Student: A lone phenylalanine sits among acidic loop residues at this site on the DUF3194 domain-containing protein from Methanobrevibacter.

The target sequence is: MKKLKNLSQEDLDDISEYFSSIVNDSILYNIPSKEISDLDVKIEVSYENGKLDVDIDVDIELDEFSDAKDEFLEIAISEAYSKLDILIDSNYRE

The starting minibinder is: GELTRIVEITLGNGGLPLEYLIKKWKKLKGKTREEAKEVWKNEFDYPWPLFLDENGNVIEDEEEYIKKLEEYLKEREERRKERRERAKKRERKR

Structure prediction before any mutation:
Amino acid sequence: MKKLKNLSQEDLDDISEYFSSIVNDSILYNIPSKEISDLDVKIEVSYENGKLDVDIDVDIELDEFSDAKDEFLEIAISEAYSKLDILIDSNYRE
Amino acid sequence: GELTRIVEITLGNGGLPLEYLIKKWKKLKGKTREEAKEVWKNEFDYPWPLFLDENGNVIEDEEEYIKKLEEYLKEREERRKERRERAKKRERKR
């Protein structure tokens, strides 16, 4: 695995916007919007000492009639990170 | 140098208007939980809070339903307020 490029603030902004979009899309792909009563997502992207850290905190409330399982959110988040890894490897490594 | 970007996503909703929720309740009142789920599945595009009477049927009394709905919305707003205060505290990285 190659080293990360020297990232700028613009790069972090682009990465965070991309990850925000794929998290949103991944959650809605795995859990229909009509089953989601409330959803708050906080994403933090930080870069220090050549290391990029992407943290996510999700607080979700499902409709009582939802058949969604706890694992569906875990799957959505895992898929989002996998897509993020592809983006980083393709565009932000030397 | 350390670089950081935080993004928050809130999906939905300032909640659906009270009159909308009451309109939907009129389609469900008196139904069993199972019947209400079928109507919800086929005719609703949004979450709807379920309140049942002692016999397991959707509450038929409009005044009682509105009272429970107002209590539910107040409690949800309190939970959202609590989550927002917790989200202001940054989650620590490992």
């Amino acid at each position: 695995m190659k080293k990360l490029k020297n990232l700028s603030q613009e790069d972090l902004d682009d990465i965070s916007e991309y990850f925000s979009s794929i998290v949103n899309d991944s959650i809605l792909y795995n859990i229909p919007s009509k089953e989601i009563s409330d959803l708050d997502v906080k994403i933090e992207v930080s870069y220090e000492n050549g290391k990029l850290d992407v943290d996510i905190d999700v607080d979700i409330e499902l409709d009582e009639f939802s058949d969604a399982k706890d694992e569906f959110l875990e799957i959505a988040i895992s898929e989002a990170y996998s897509k993020l890894d592809i983006l980083i490897d393709s565009n932000y490594r030397e | 140098g350390e670089l950081t970007r935080i993004v928050e996503i809130t999906l939905g909703n300032g909640g659906l208007p009270l009159e909308y929720l009451i309109k939907k309740w009129k389609k469900l009142k008196g139904k069993t939980r199972e019947e209400a789920k079928e109507v919800w599945k086929n005719e609703f595009d949004y979450p709807w809070p379920l309140f049942l009477d002692e016999n397991g049927n959707v509450i038929e009394d409009e005044e009682e339903y509105i009272k429970k709905l107002e209590e539910y919305l107040k409690e949800r707003e309190e939970r959202r307020k609590e989550r927002r205060e917790r989200a202001k505290k940054r989650e620590r990285k490992r």

Tutor: That is the target's Phe65. The binder's second helix lies against it, its first strand pairs with a target strand, and its third helix faces a row of acidic side chains. All structures and binding effects here are computed predictions, not measurements.

Student: Would E8Q be a step backward for this binder?

Tutor: No, the prediction is more like standing still. The binder's Gln8 keeps glutamate's contact with target Lys42 and adds a hydrogen bond to target Asp40, to no evident benefit. Glu8 stays.

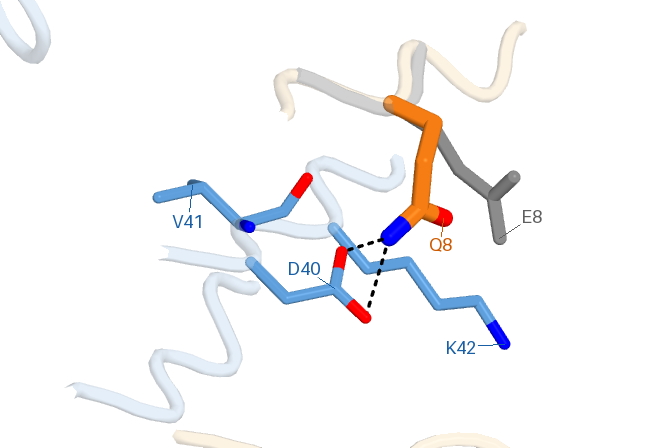
E8Q beside target Asp40 and Lys42, with the old side chain gray, the new one orange and target residues blue. Each close-up shows one of several predicted models, with close polar atoms joined by dashes; the text follows the consensus of the predictions, so the two can differ.

Student: I'm tempted to drop F44R. Would I miss a better binder?

Tutor: No, predicted binding is about the same. In the binder's loop, Phe44 makes a backbone hydrogen bond to target Lys34, whereas arginine finds no lasting partner. The starting design stands.

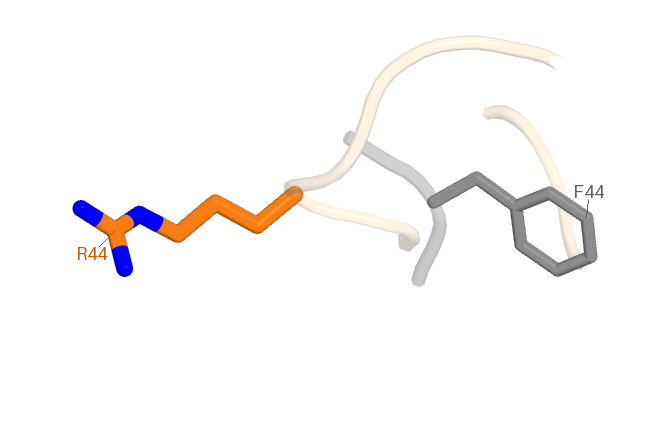
F44R, with the old binder overlaid on the new pose and no target residue near enough to draw.

Student: Does R80K+A87L favour binding or disfavour it?

Tutor: Neither, the predictions suggest. On the binder's third helix, Lys80 gives up arginine's salt bridge to target Asp38, while Leu87 touches target Lys42 without alanine's backbone hydrogen bond. Neither is kept.

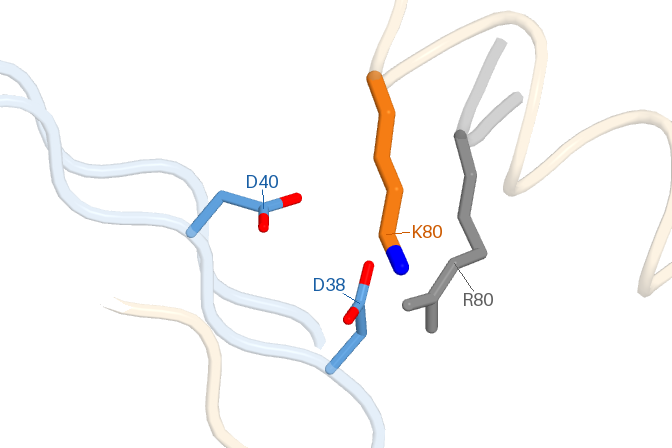
R80K near target Asp38 and Asp40.

Student: Explain briefly how A36F changes binding.

Tutor: It erodes predicted binding. Ala36, on the binder's second helix, rests against target Phe65. A ring may be too bulky there, but this mutant cannot be placed reliably, so crowding is only a guess.

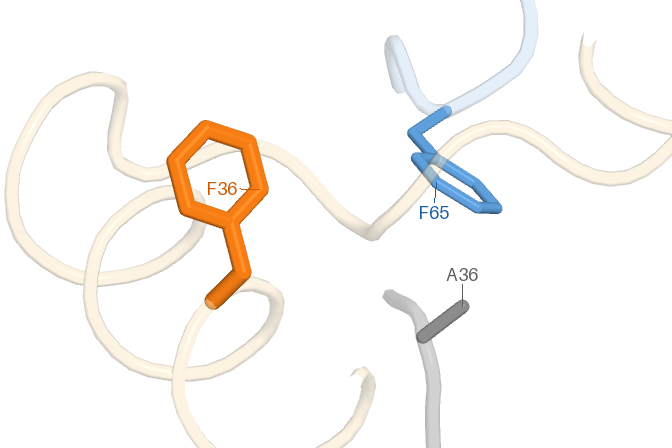
A36F laid onto the earlier design's pose, beside target Phe65.

Student: Would ordering A87R give me a better binder?

Tutor: Yes, a better one is predicted. The binder's Ala87 reaches only target Lys42; arginine also forms salt bridges with target Asp40, Asp57 and Asp59, and hydrogen bonds to the backbone of the first two. Its length and positive charge probably suit this acidic cluster. This becomes the best design so far.

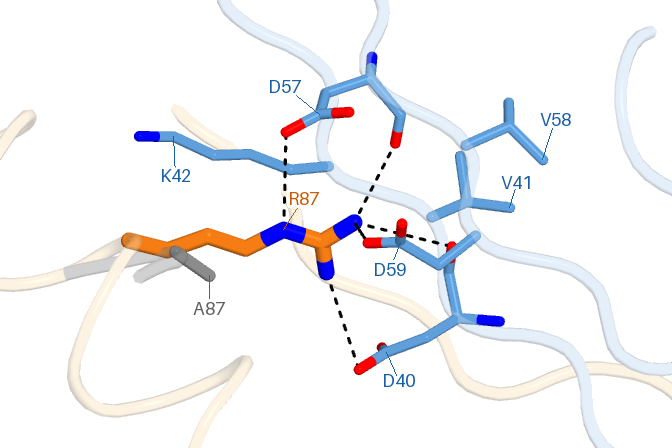
A87R among target Asp40, Lys42, Asp57 and Asp59.

Student: Would E8D+W40I be a step backward from there?

Tutor: Yes, modelled binding worsens. The binder's Trp40 lies across target Lys34, Glu35, Asp63 and Phe65, and isoleucine holds none of them. The shorter Asp8 on the binder only grazes target Lys42, so either replacement could contribute.

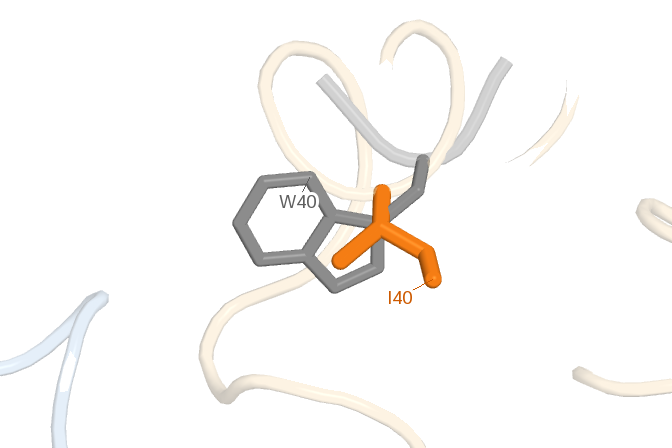
W40I, with the old binder overlaid on the new pose and no target residue close enough to show.

Student: Would skipping W40Q mean missing a better binder?

Tutor: No, skip it; predicted binding declines. The binder's Gln40 merely brushes target Asp63, and its Lys37 loses a salt bridge to target Asp67. This isolates position 40, suggesting that tryptophan's broad ring helps seat the second helix.

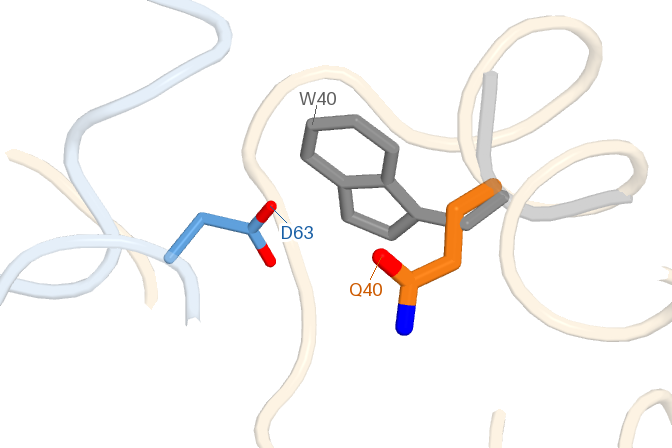
W40Q near target Asp63, with the old binder overlaid on the new pose.

Student: Does R33E favour binding or disfavour it?

Tutor: Disfavours it, by prediction. The binder's Arg33 touches target Phe65 and forms a salt bridge with target Glu64. Glutamate keeps only the ring contact, and the acidic loop probably repels its charge.

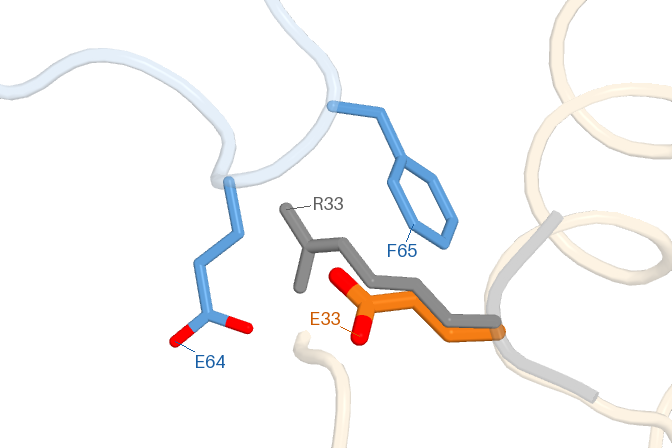
R33E beside target Glu64 and Phe65.

Student: What does R83Y do?

Tutor: It weakens computed binding. The binder's Arg83 pairs with target Asp38, Asp40 and Glu61, whereas tyrosine just leans on Asp40. A neutral ring seems a poor substitute for a charge shared among several carboxylates.

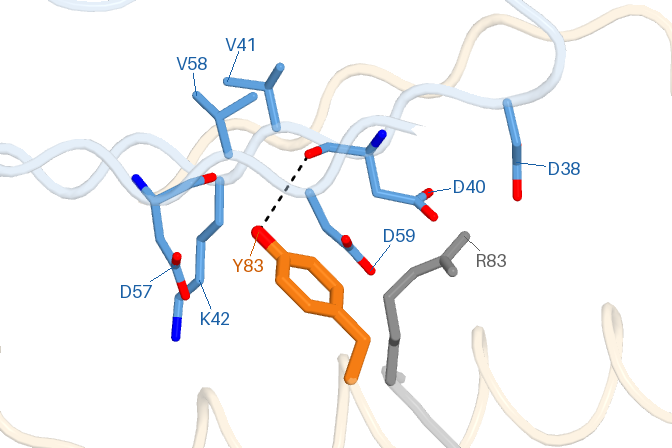
R83Y facing target Asp38, Asp40 and Asp59.

Student: Would ordering G12D get me a better binder than I have now?

Tutor: Yes, a far better one, as predicted. The binder's Gly12 hardly reaches target Ile36, and aspartate sits near the like-charged target Asp38, so its own contacts don't explain the gain. However, the binder's Leu11 now touches target Ile36, and its Asn13 hydrogen-bonds to that residue's backbone. Replacing flexible glycine may settle the strand's end. G12D is carried forward with A87R.

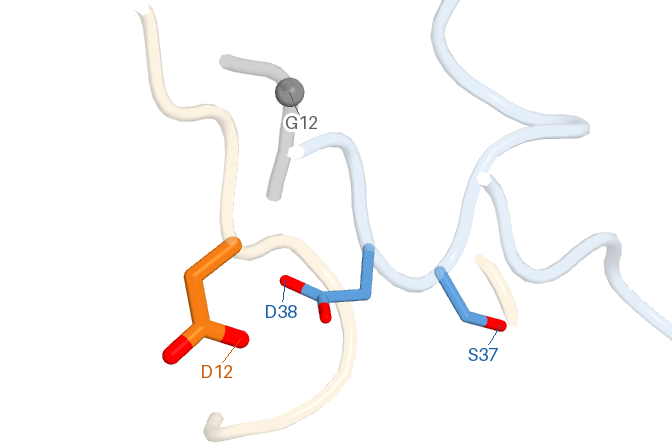
G12D near target Ser37 and Asp38, with the old binder overlaid on the new pose.

Student: Would I6T+E91R set this binder back?

Tutor: No, it is a predicted step forward. The binder's Thr6 meets target Lys42 and Glu44 as isoleucine does. In its tail, Glu91 has no stable partner and Arg91 only skims target Lys42. Extra positive charge may suit this acidic target, but the contacts explain little and neither replacement can take the credit alone. Both join the best design so far.

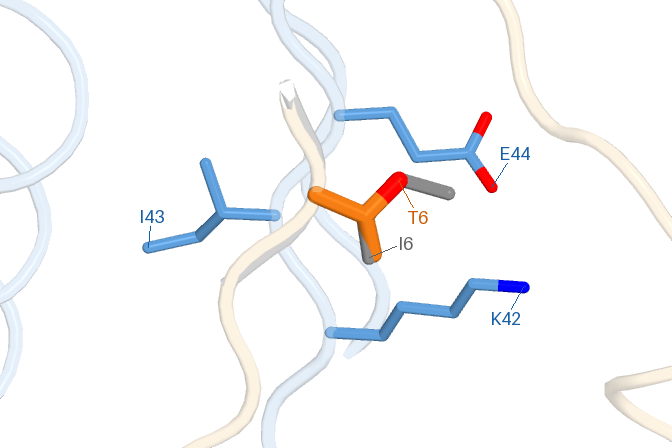
I6T beside target Lys42, Ile43 and Glu44.

Student: I'm tempted to drop L50V. Would I lose a better binder?

Tutor: No, drop it; predicted binding falls sharply. The binder's loop residue Leu50 spans target Glu64 and Phe65, while valine reaches only Phe65. Shorter reach and branching next to the backbone may both hurt.

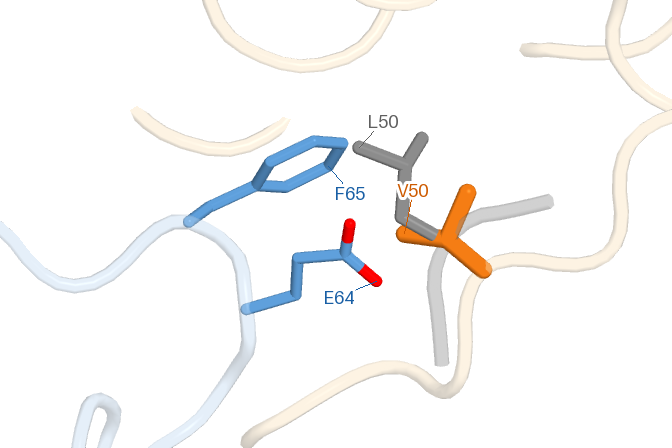
L50V against target Glu64 and Phe65.

Student: Does L3S+K41M favour binding or disfavour it?

Tutor: Neither, as modelled. The binder's Ser3 trades leucine's packing against target Ser8, Leu12 and Tyr47 for a hydrogen bond to target Gln9, with strand pairing intact. Its Met41 retains lysine's backbone bond to target Lys34. Neither is adopted.

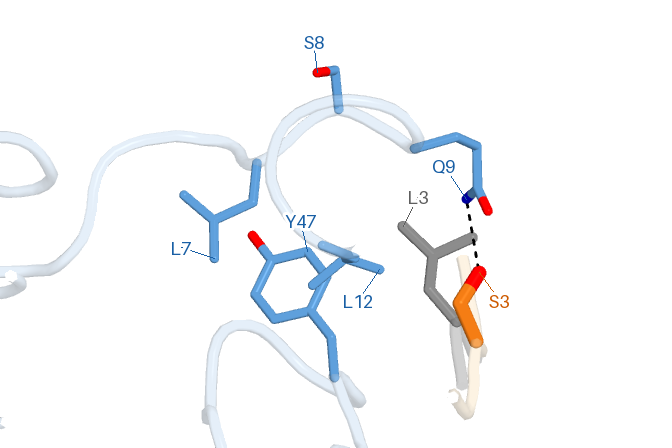
L3S near target Gln9, Leu12 and Tyr47.

Student: Explain briefly how L52F changes binding.

Tutor: It is expected to erode it. The binder's loop residue Leu52 has no persistent target contact; phenylalanine reaches target Phe65. Meanwhile the binder's Leu50 loses target Glu64 and its Arg87 loses the salt bridge to target Asp40, so the ring may disturb the fit.

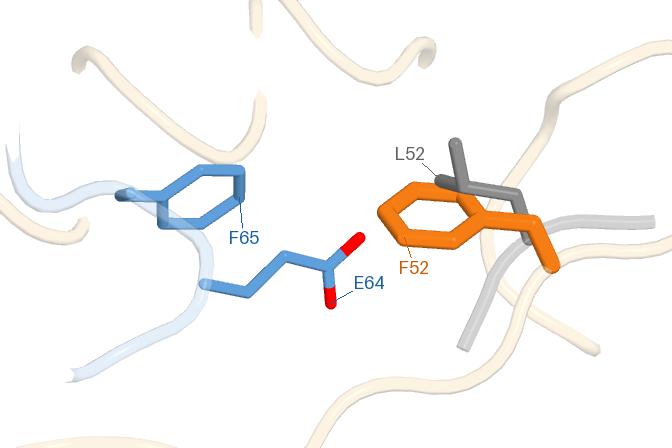
L52F beside target Glu64 and Phe65.

Student: Would ordering L50I give me a better binder?

Tutor: No, a worse one is predicted. The binder's Ile50 touches target Glu64 and Phe65 just as leucine does, so those contacts don't explain it. Like valine, isoleucine branches next to the backbone, which may fit this loop poorly.

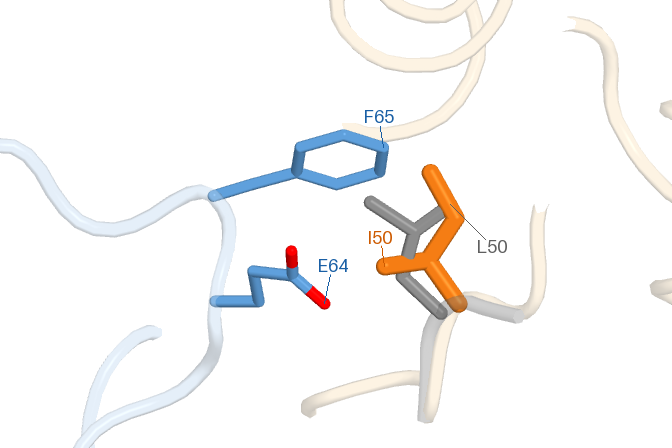
L50I against target Glu64 and Phe65.

Student: Would L3K be a step backward?

Tutor: No, computed binding stands still. The binder's Lys3 lies along target Leu7, Ser8, Gln9 and Leu12 and keeps leucine's backbone pairing with target Tyr47. Leucine stays.

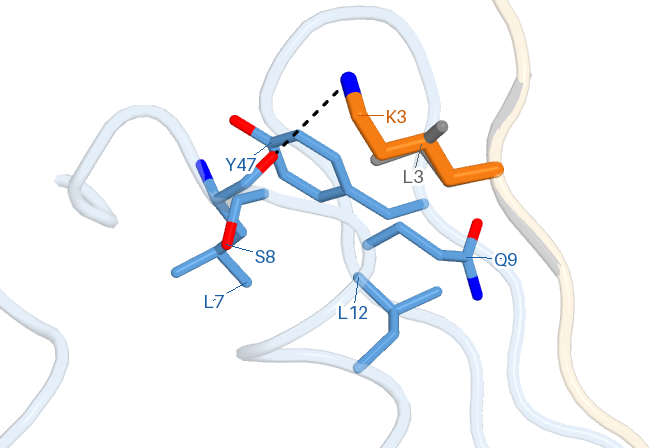
L3K among target Leu7, Ser8, Gln9, Leu12 and Tyr47.

Student: If I leave out R33K, do I miss a better binder?

Tutor: No, it is predicted to bind about the same. The binder's Lys33 loses arginine's hydrogen bond to the backbone of target Glu64 but preserves the salt bridge. Taken with R33E, that suggests positive charge is what counts. Arginine remains.

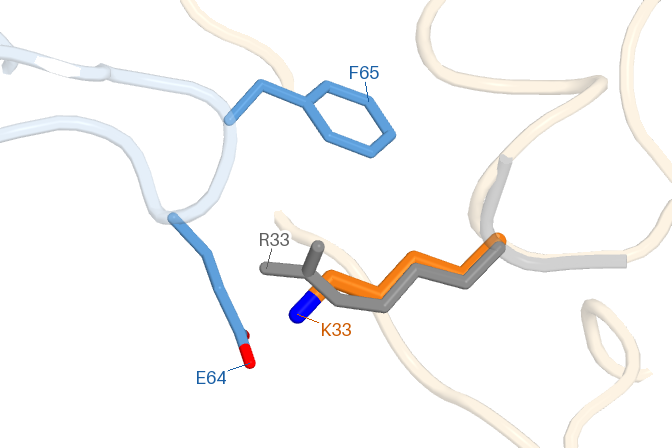
R33K beside target Glu64 and Phe65.

Student: Does L3I favour binding or disfavour it?

Tutor: Neither, by prediction, so it isn't kept. The binder's Ile3 touches target Gln9 and Leu12 and still pairs with target Tyr47. That backbone bond survives every replacement tried here, which may explain the tolerance.

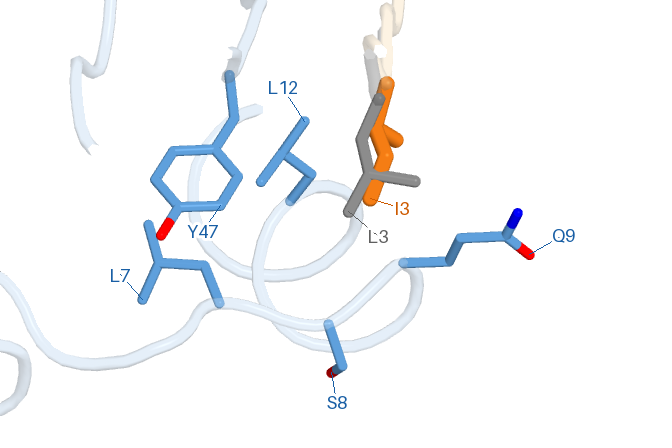
L3I near target Gln9, Leu12 and Tyr47.

Student: How does E2A+F44Y change binding?

Tutor: It lowers predicted binding. The binder's Ala2 removes a like charge beside target Glu48, and its Tyr44 keeps phenylalanine's backbone bond to target Lys34. The contacts don't explain the decline, and neither replacement can be singled out.

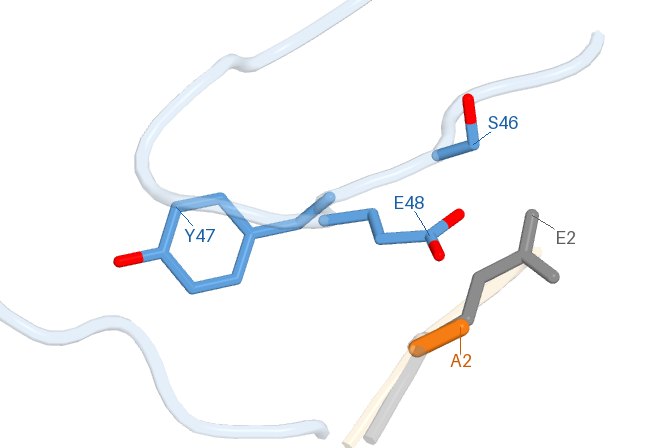
E2A near target Ser46, Tyr47 and Glu48.

Student: Which design comes out best overall?

Tutor: The mutant carrying I6T+G12D+A87R+E91R, predicted to bind far better than the start, with a confidently modelled interface.

Its sequence is: GELTRTVEITLDNGGLPLEYLIKKWKKLKGKTREEAKEVWKNEFDYPWPLFLDENGNVIEDEEEYIKKLEEYLKEREERRKERRERRKKRRRKR

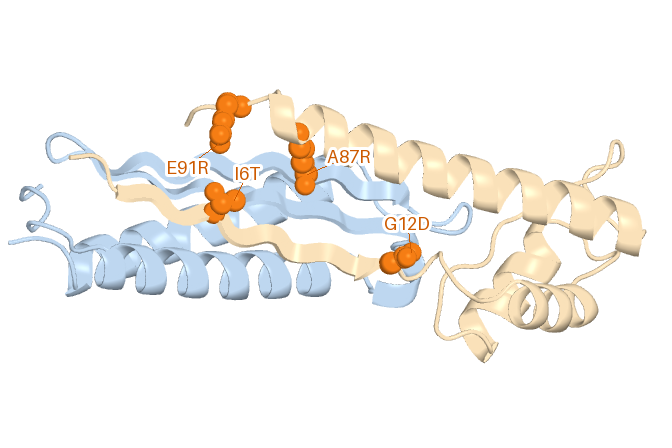
The final complex, with the target pale blue, the binder pale orange and side chains that differ from the start as orange spheres.

Student: So what does this target want from a binder?

Tutor: The predictions favour a binder strand paired backbone to backbone with the target's, tolerant at position 3 and with aspartate rather than glycine at 12. They favour arginines at binder positions 83 and 87 facing the target's aspartates, and binder Thr6 and Arg91 as a pair. Around target Glu64 and Phe65, they prefer a binder with broad tryptophan at 40, leucine at 50 and a positive charge at 33.

They disfavour binders with a negative charge at 33, a smaller side chain at 40, valine or isoleucine at 50, phenylalanine at 36 or 52, or tyrosine in place of the charge at 83.